User: The target is the Bacillus cereus group transcription elongation factor GreA/GreB N-terminal domain-containing protein.

Target sequence: MSIERQYIEKVIVDMEKRMNHLTKMRKLHDEKLNSLEDDGTFEEGLYKGYNNAQEREMDFLKTELTFLKGALEK

Starting antibody Fv, numbered sequentially along each chain: VH: EVQLVESGPGLVQPSQSLSITCTVSGFSLTSAEVHWVRQSPGKGLEWLGVIWDEGNTHYNAAFISRLSITKDNSKSQVFFKMNSLQPNDTAVYYCDRMGEYYPDGDYWGQGTLVTVSA VL: DVLMTQSPLSLPVSLGDQASISCRSSQTLPQEFDVNFLEWYLQKPGQSPKLLIYKASILDYGVPDRFSGSGSGTDFTLKISRVEAEDLGVYYCFQDYYLTLTFGGGTKLEIK

Modelled complex:
Amino acid sequence: MSIERQYIEKVIVDMEKRMNHLTKMRKLHDEKLNSLEDDGTFEEGLYKGYNNAQEREMDFLKTELTFLKGALEK
Amino acid sequence: EVQLVESGPGLVQPSQSLSITCTVSGFSLTSAEVHWVRQSPGKGLEWLGVIWDEGNTHYNAAFISRLSITKDNSKSQVFFKMNSLQPNDTAVYYCDRMGEYYPDGDYWGQGTLVTVSA
Amino acid sequence: DVLMTQSPLSLPVSLGDQASISCRSSQTLPQEFDVNFLEWYLQKPGQSPKLLIYKASILDYGVPDRFSGSGSGTDFTLKISRVEAEDLGVYYCFQDYYLTLTFGGGTKLEIK
């Protein structure tokens, strides 16, 4: 097994861990948003901001994971 | 290497509090989450809660009123506290780095038996 | 909370047999891109539980390929193509898609 393949596999694992973490945080933030009884302007904005930033990072991770996993199959 | 070691009291009297310390090594609490699970003859494996990298927590609804999980990243320690113990809380309590999707696998502590006297 | 129901509760086998264990969730466990949702653990006598399968079908490191996992939605299955003595113990399914994580009740794999 090449050392380059080993490094790519480790990066994939780290990115998968990050993806799972972001998914859990989004669910936590969605629960917080759903529990707000009225439009709390600051708190609502905070959790929506977290979700937006996390969604952008997740989109980046999906793109890179697809590329890296494809590279290992060649 | 990754290790988790639970340290707890063994025997607890009814209505008292349980405190267990999970000491971790081989990884940083700033980049990993730690889960608590217990196992009893009557209920099998029960997930109790998690503390995430950032210090956020989430608890099983059945325990939320009496459970607190905290940590000290610099000491590599996670603290489990559960109030108002009853005999049916007798179980082996585990801390673990679960949900591992890694080649190195998941890691559980050996567990600590906590007996609540009748 | 998501209820995880396993069947059978006890599965007596002879060594070399194929074994099949079922797990059903009370709610759909959606398969999102590269996100975990359903795991299988084995607890051998006197040991802590050990992860076997994650994402319903992916073997954890070092798990023999006689193990396989399948299923989606609410119905999941673990299979062992040829049971060996080291496979004996209690198998648990586990969902980690929702924030409150839940285990199944367990299936004891034991010798006839």
């Amino acid at each position: 097994m090449s050392i380059e393949r080993q490094y790519i596999e480790k990066v994939i694992v780290d990115m998968e861990k990050r993806m799972n973490h972001l998914t859990k945080m989004r669910k936590l933030h969605d629960e917080k948003l759903n529990s707000l009884e009225d439009d709390g302007t600051f708190e609502e904005g905070l959790y929506k901001g977290y979700n937006n930033a996390q969604e952008r990072e997740m989109d980046f991770l999906k793109t890179e994971l697809t590329f890296l996993k494809g590279a290992l199959e060649k | 290497e990754v290790q988790l070691v639970e340290s707890g009291p063994g025997l607890v009297q009814p209505s008292q509090s349980l405190s267990i310390t999970c000491t971790v090594s081989g990884f940083s609490l700033t980049s990993a989450e730690v889960h608590w699970v217990r196992q009893s003859p009557g209920k099998g494996l029960e997930w109790l809660g998690v503390i995430w990298d950032e210090g956020n927590t989430h608890y099983n609804a059945a325990f939320i009123s009496r459970l607190s999980i905290t940590k000290d990243n610099s000491k590599s320690q996670v603290f489990f506290k559960m109030n108002s113990l009853q005999p049916n809380d007798t179980a082996v309590y585990y801390c673990d780095r679960m949900g591992e999707y890694y080649p190195d696998g998941d890691y559980w502590g050996q567990g600590t038996l906590v007996t609540v006297s009748a | 909370d998501v209820l995880m129901t396993q069947s059978p509760l006890s599965l007596p086998v002879s060594l070399g047999d194929q074994a099949s264990i079922s797990c059903r969730s009370s709610q759909t466990l959606p398969q999102e891109f590269d996100v975990n949702f359903l795991e299988w653990y084995l607890q051998k006598p006197g040991q802590s539980p050990k992860l076997l399968i994650y994402k319903a079908s992916i073997l954890d490191y070092g798990v023999p390929d006689r193990f396989s996992g399948s299923g989606s939605g609410t119905d999941f299955t673990l299979k062992i193509s040829r049971v060996e003595a080291e496979d004996l113990g209690v198998y648990y399914c586990f969902q980690d898609y929702y924030l409150t994580l839940t285990f199944g009740g367990g299936t004891k794999l034991e010798i006839k």

Model: Every structure and binding outcome here is computed, not measured.

User: The first mutant is VH H58S, replacing a histidine that grazes target E31. Does it strengthen or weaken the complex?

Model: It weakens the predicted complex. No reliable pose emerges, so the cause is unclear.

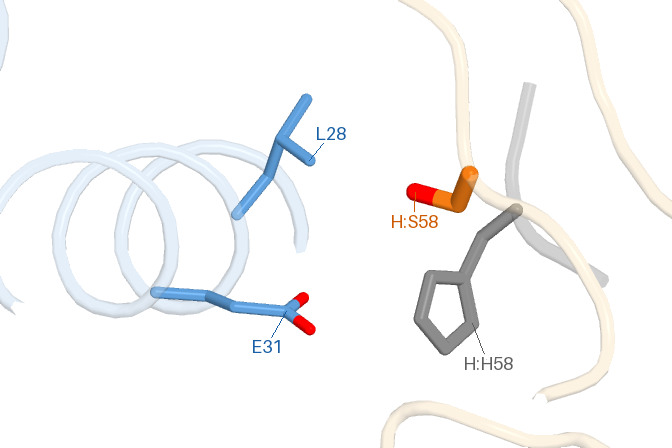
VH H58S near L28 and E31, with old side chains gray, new ones orange and target residues blue. In every panel, a dashed line is a polar contact in that particular model; the text goes by what most predictions agree on, which may be fewer bonds.

User: VH A32 brushes target K17, while VL Y97 meets target K27 through packing and a backbone hydrogen bond. Does VH A32F with VL Y97F gain affinity?

Model: No, predicted affinity falls. The pose is uncertain, and neither swap can be singled out.

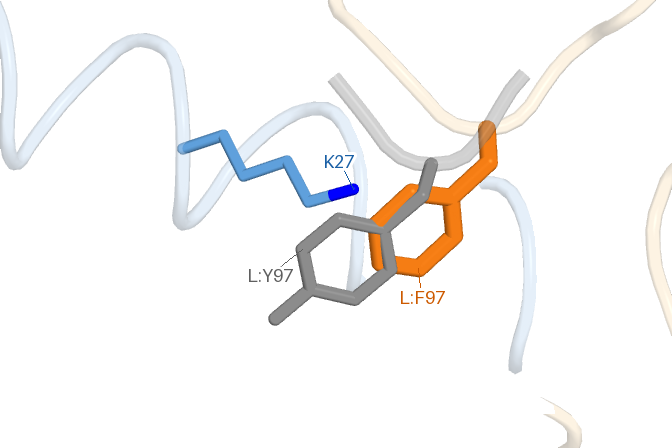
VL Y97F beside target K27.

User: VH E54 hydrogen-bonds to target H21, and VH N56 rests on target L28. Would binding stay the same with VH E54G and N56F?

Model: No, it is predicted to drop sharply. Glycine cannot make a side-chain hydrogen bond, but no dependable structure supports that explanation.

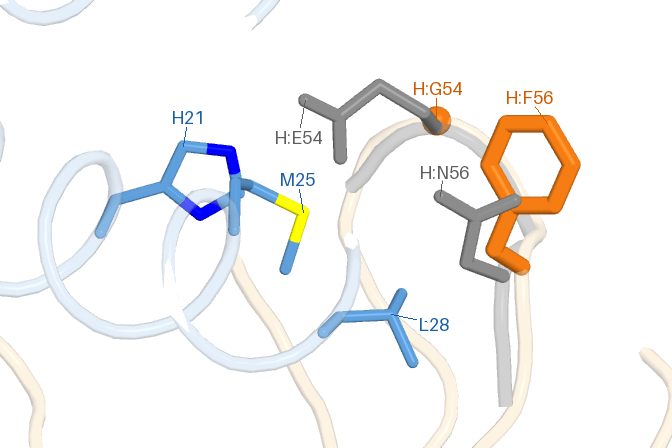
VH E54G and N56F, overlaid on the earlier pose, near target H21, M25 and L28.

User: VL L99 lies against target K27, L28 and E31. Is VL L99F an improvement or a liability?

Model: A large predicted liability. The ring may be too bulky, though its placement is unresolved.

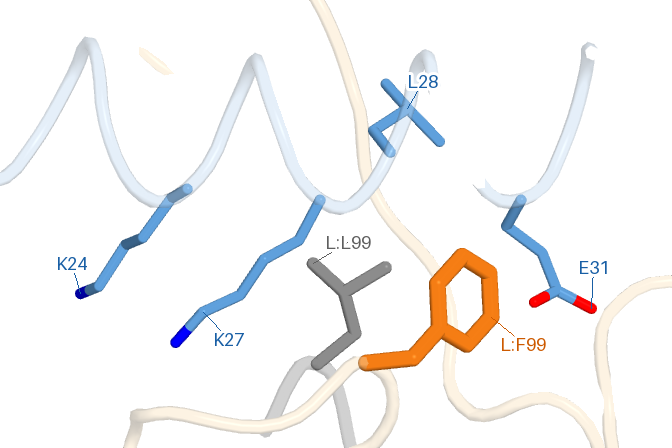
VL L99F among target K24, K27, L28 and E31.

User: VL D96 has a backbone hydrogen bond with target K24. Should I expect a boost from VL D96E plus L99M, at that same leucine?

Model: No, expect a steep decline. Longer side chains may fit poorly, but the pose is too uncertain to tell.

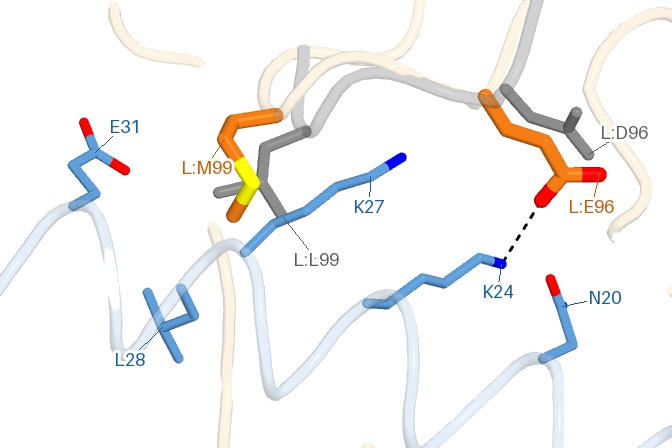
VL D96E and L99M near target K24, K27 and L28.

User: VL Y97 holds target K27, which VL Y98 only skims. Do VL Y97L and Y98E strengthen or weaken the complex?

Model: They strengthen it in the prediction, making this mutant the incumbent. VL E98 forms a salt bridge with target K27, and VL L97 makes only light contact. The pose shifts, bringing VL F33 onto target M19 and N20. Charge pairing plausibly helps, though neither swap is isolated.

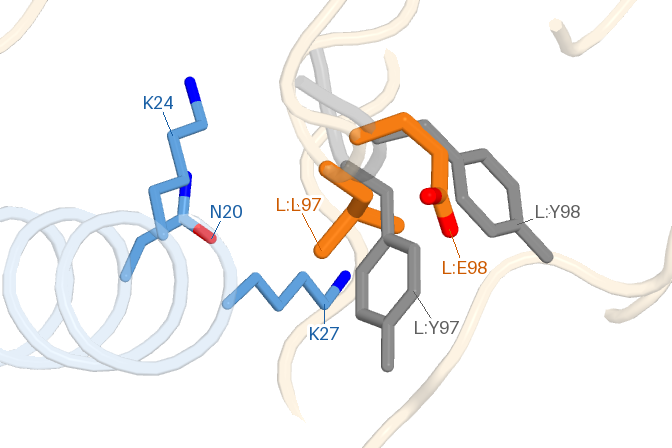
VL Y97L and Y98E near target N20, K24 and K27, with the old binder overlaid on the new pose.

User: VL F37 covers target E16, K17 and N20. Is VL F37W a gain-of-affinity swap?

Model: Yes, predicted affinity improves, and the swap is kept. Tryptophan covers the same residues, perhaps more fully with its broader ring. Salt bridges also appear from VH E100 to target K17 and VH D104 to target K10, although VH D104 nears the like-charged target D14.

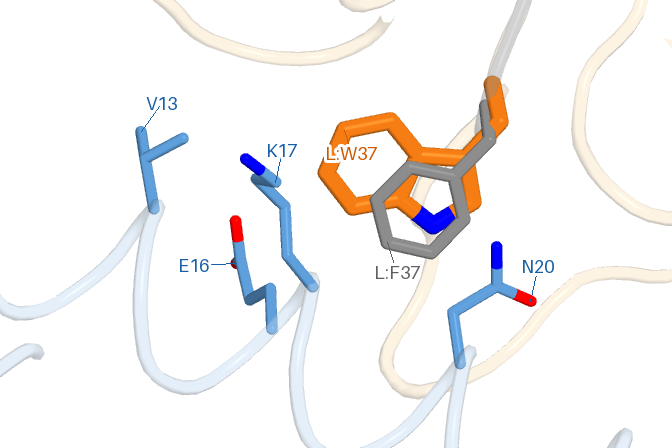
VL F37W against target E16, K17 and N20.

User: VH Y102 grazes target K10, and VL E32 hydrogen-bonds to target T23. Would binding be unchanged by VH Y102D with VL E32Q?

Model: No, modelled binding decreases. The glutamine keeps the hydrogen bond, but the aspartate finds no lasting partner. Both recently gained VH salt bridges disappear, which may explain the decline.

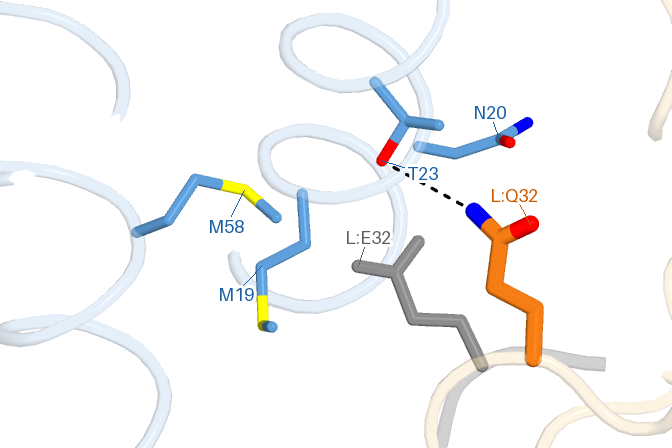
VL E32Q near target M19, N20 and T23.

User: VH N56 now only brushes target M25, L28 and H29. Does VH N56L improve binding, or is it a liability?

Model: It's a severe predicted liability. Leucine settles against target L28, but the VH salt bridges to target K10 and K17 vanish, possibly outweighing that hydrophobic contact.

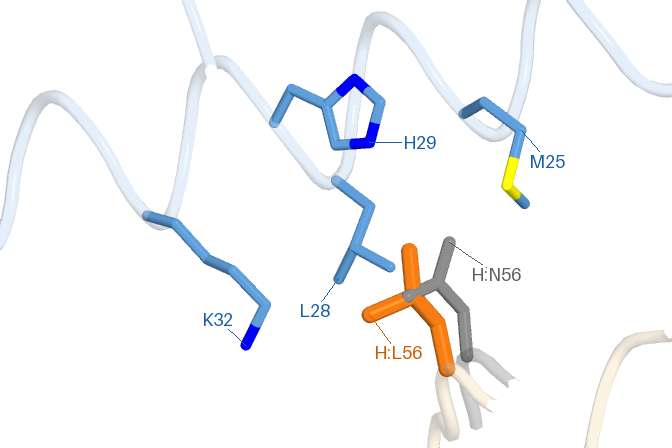
VH N56L near target M25, L28 and H29.

User: VL F33 sits against target M19 and K62. Should I expect VL F33L to boost binding?

Model: No, expect a large decline. Leucine contacts target E16 and M19 but misses K62, and the same VH salt bridges go. The ring's reach may help seat the antibody.

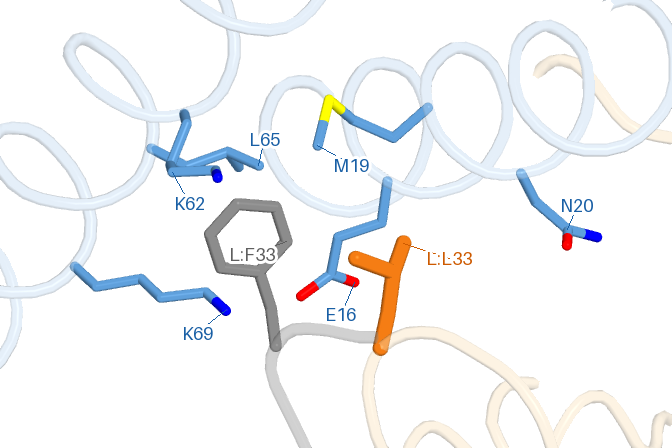
VL F33L near target E16, M19 and K62.

User: Next come VH N56Y, VH H58S and VL Q31D. Both old VH residues skim target L28, while the glutamine has no stable contact. Is the complex stronger or weaker?

Model: Stronger, by prediction, and all three join the incumbent. VH Y56 packs against target M25, L28 and H29 and hydrogen-bonds to that histidine. Elsewhere, VL D96 replaces VH E100 as the salt-bridge partner of target K17. The other two new residues make no lasting contact, so tyrosine is a plausible but unproven contributor.

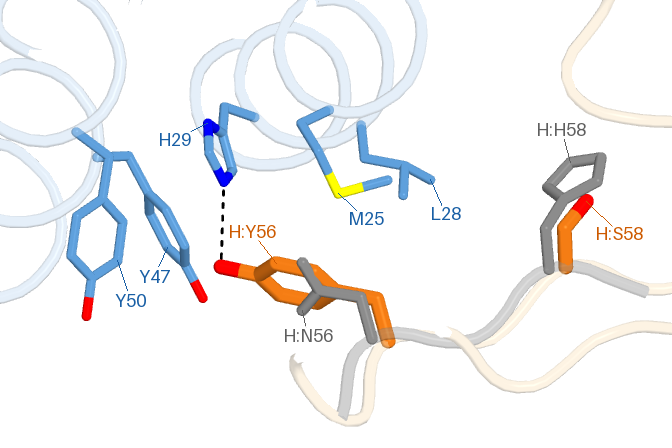
VH N56Y and H58S near target M25, L28 and H29.

User: VL W37 covers target E16, K17 and N20, and VL K55 pairs with that glutamate. Do VL W37S and K55Q gain affinity?

Model: No, computed affinity falls greatly. Serine loses the packing, and glutamine only grazes target V13 and E16. Removing a broad ring and a salt bridge together probably loosens this patch.

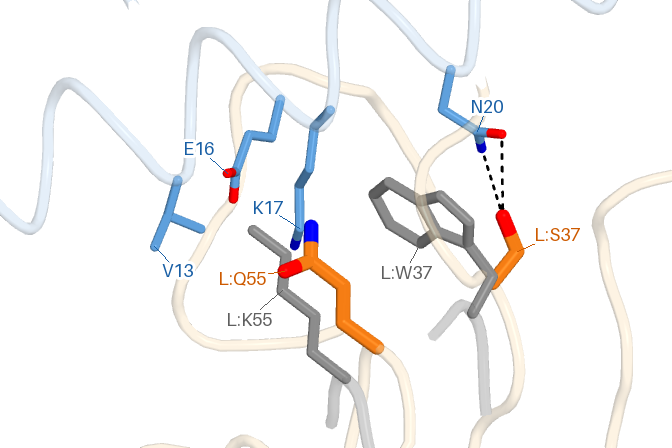
VL W37S and K55Q near target V13, E16, K17 and N20.

User: VH W52 and Y56 together cover target H21, M25, L28 and H29, and VH G99 brushes target K17. Would binding hold steady with VH W52L, Y56H and G99W?

Model: No, a large decrease is predicted. VH W99 engages target V13 and K17, but VH L52 retains only target H21, and VH H56 disengages. The new contacts apparently cannot replace the lost aromatic packing.

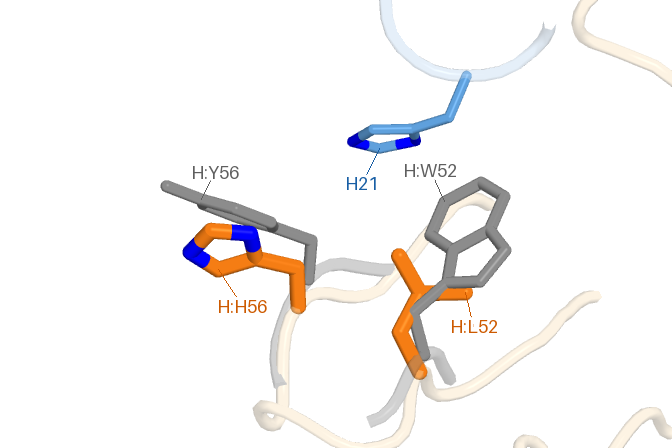
VH W52L and Y56H with target H21, the old binder overlaid on the new pose.

User: VH T57 lightly touches target L28, as VL L97 does target N20, K24 and K27. Are VH T57Y and VL L97Q an improvement or a liability?

Model: Neither; predicted binding is about the same, and the incumbent stays. Both new side chains remain peripheral, which may be why they matter little.

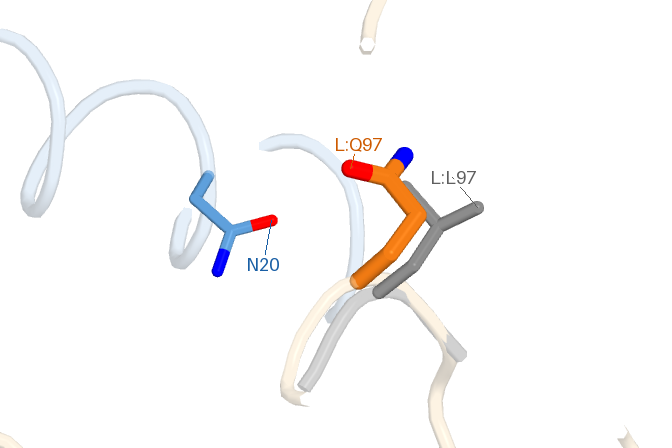
VL L97Q near target N20.

User: VL W37 spans target E16, K17 and N20, and VL L99 rests on target K24, K27 and L28. Should I expect a boost from VL W37F with L99Y?

Model: No, expect a sharp decline. Phenylalanine keeps the same partners but reverses an earlier gain. Tyrosine loses target K24, suggesting, as VL L99F does, that rings fit poorly there.

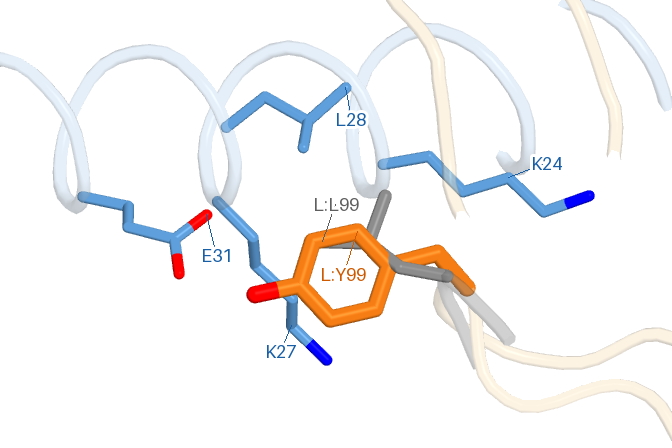
VL L99Y near target K24, K27 and L28.

User: VH E54 and Y56 hydrogen-bond to target H21 and H29 respectively, and both touch target M25. Do VH E54Q and Y56T strengthen or weaken the complex?

Model: They weaken the modelled complex. Glutamine bonds to target H29 instead of H21, and threonine merely skims target L28 and Y47. Lost ring packing may contribute, as may a broken salt bridge to target K10.

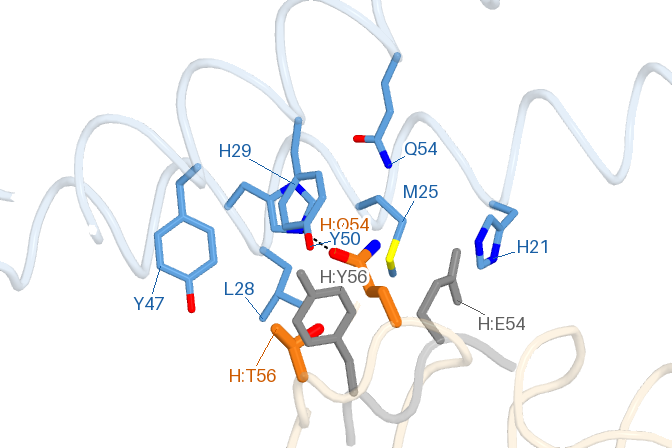
VH E54Q and Y56T near target H21, M25, L28 and H29.

User: VH E33 only grazes target K17 and H21. Is VH E33L a gain-of-affinity swap?

Model: No, predicted affinity drops steeply. Leucine still brushes target H21, but packing elsewhere on target K10, V13 and M25 is lost. The glutamate's charge may help orient the loops; its slight contacts alone don't explain the drop.

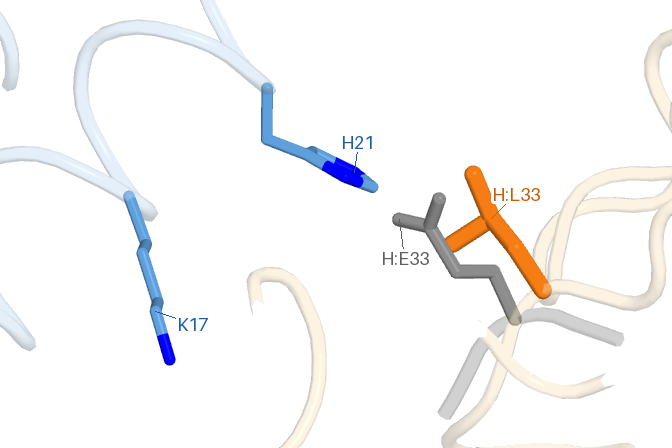
VH E33L near target K17 and H21.

User: VH Y56 covers target M25, L28 and H29, VL framework residue Y54 touches target V13, and VL D96 forms salt bridges with target K17 and K24. Would binding remain the same with VH Y56S, VL Y54Q and VL D96S?

Model: No, it is predicted to fall greatly. VH S56 and VL Q54 make only glancing contact. VL S96 keeps backbone hydrogen bonds to target N20 and K24 but cannot form salt bridges. Lost packing and lost charge could both matter.

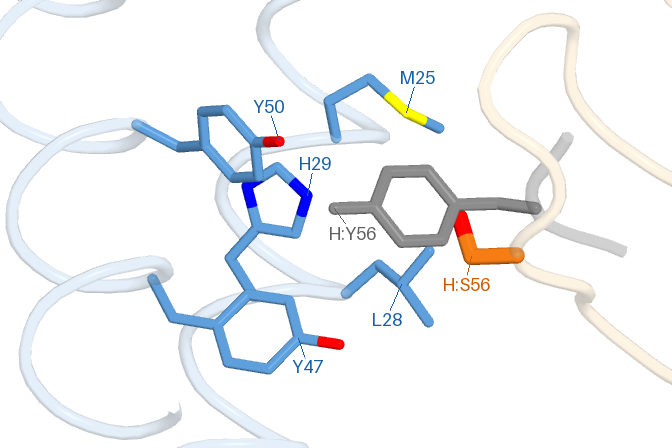
VH Y56S near target M25, L28 and H29.

User: Which design is best overall?

Model: The incumbent carrying VH N56Y and H58S with VL Q31D, F37W, Y97L and Y98E. Its predicted binding is far better than the starting design's, with moderate confidence in the interface.

Its sequence: VH: EVQLVESGPGLVQPSQSLSITCTVSGFSLTSAEVHWVRQSPGKGLEWLGVIWDEGYTSYNAAFISRLSITKDNSKSQVFFKMNSLQPNDTAVYYCDRMGEYYPDGDYWGQGTLVTVSA VL: DVLMTQSPLSLPVSLGDQASISCRSSQTLPDEFDVNWLEWYLQKPGQSPKLLIYKASILDYGVPDRFSGSGSGTDFTLKISRVEAEDLGVYYCFQDLELTLTFGGGTKLEIK

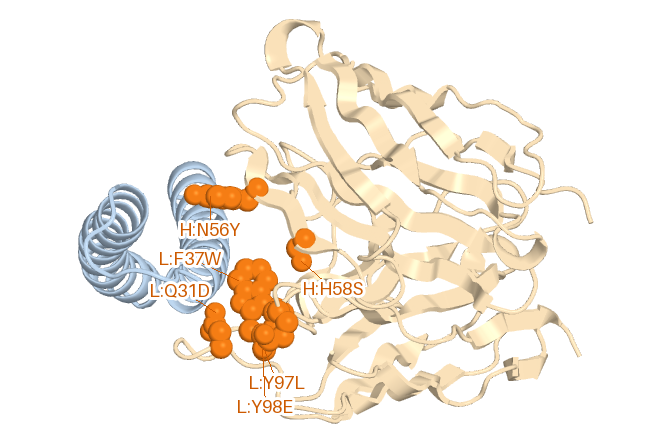
The final complex, target pale blue and binder pale orange, with changed side chains as orange spheres.

User: What does this target want from a binder?

Model: The predictions favor aromatic side chains against its helices: VH W52 and Y56 over target H21, M25, L28 and H29, VL W37 over target E16, K17 and N20, and VL F33 on target M19 and K62. They also favor complementary charges, with VL D96, VL E98 and VH D104 meeting target lysines and VL K55 meeting target E16. Glutamate is preferred at VH 33 and 54, and leucine at VL 99. Several of these preferences rest only on contacts or combined swaps.

They disfavor shrinking those aromatics, putting rings at VL 99, and placing leucine at VH 33 or 56, even where the original polar residue scarcely reaches the target.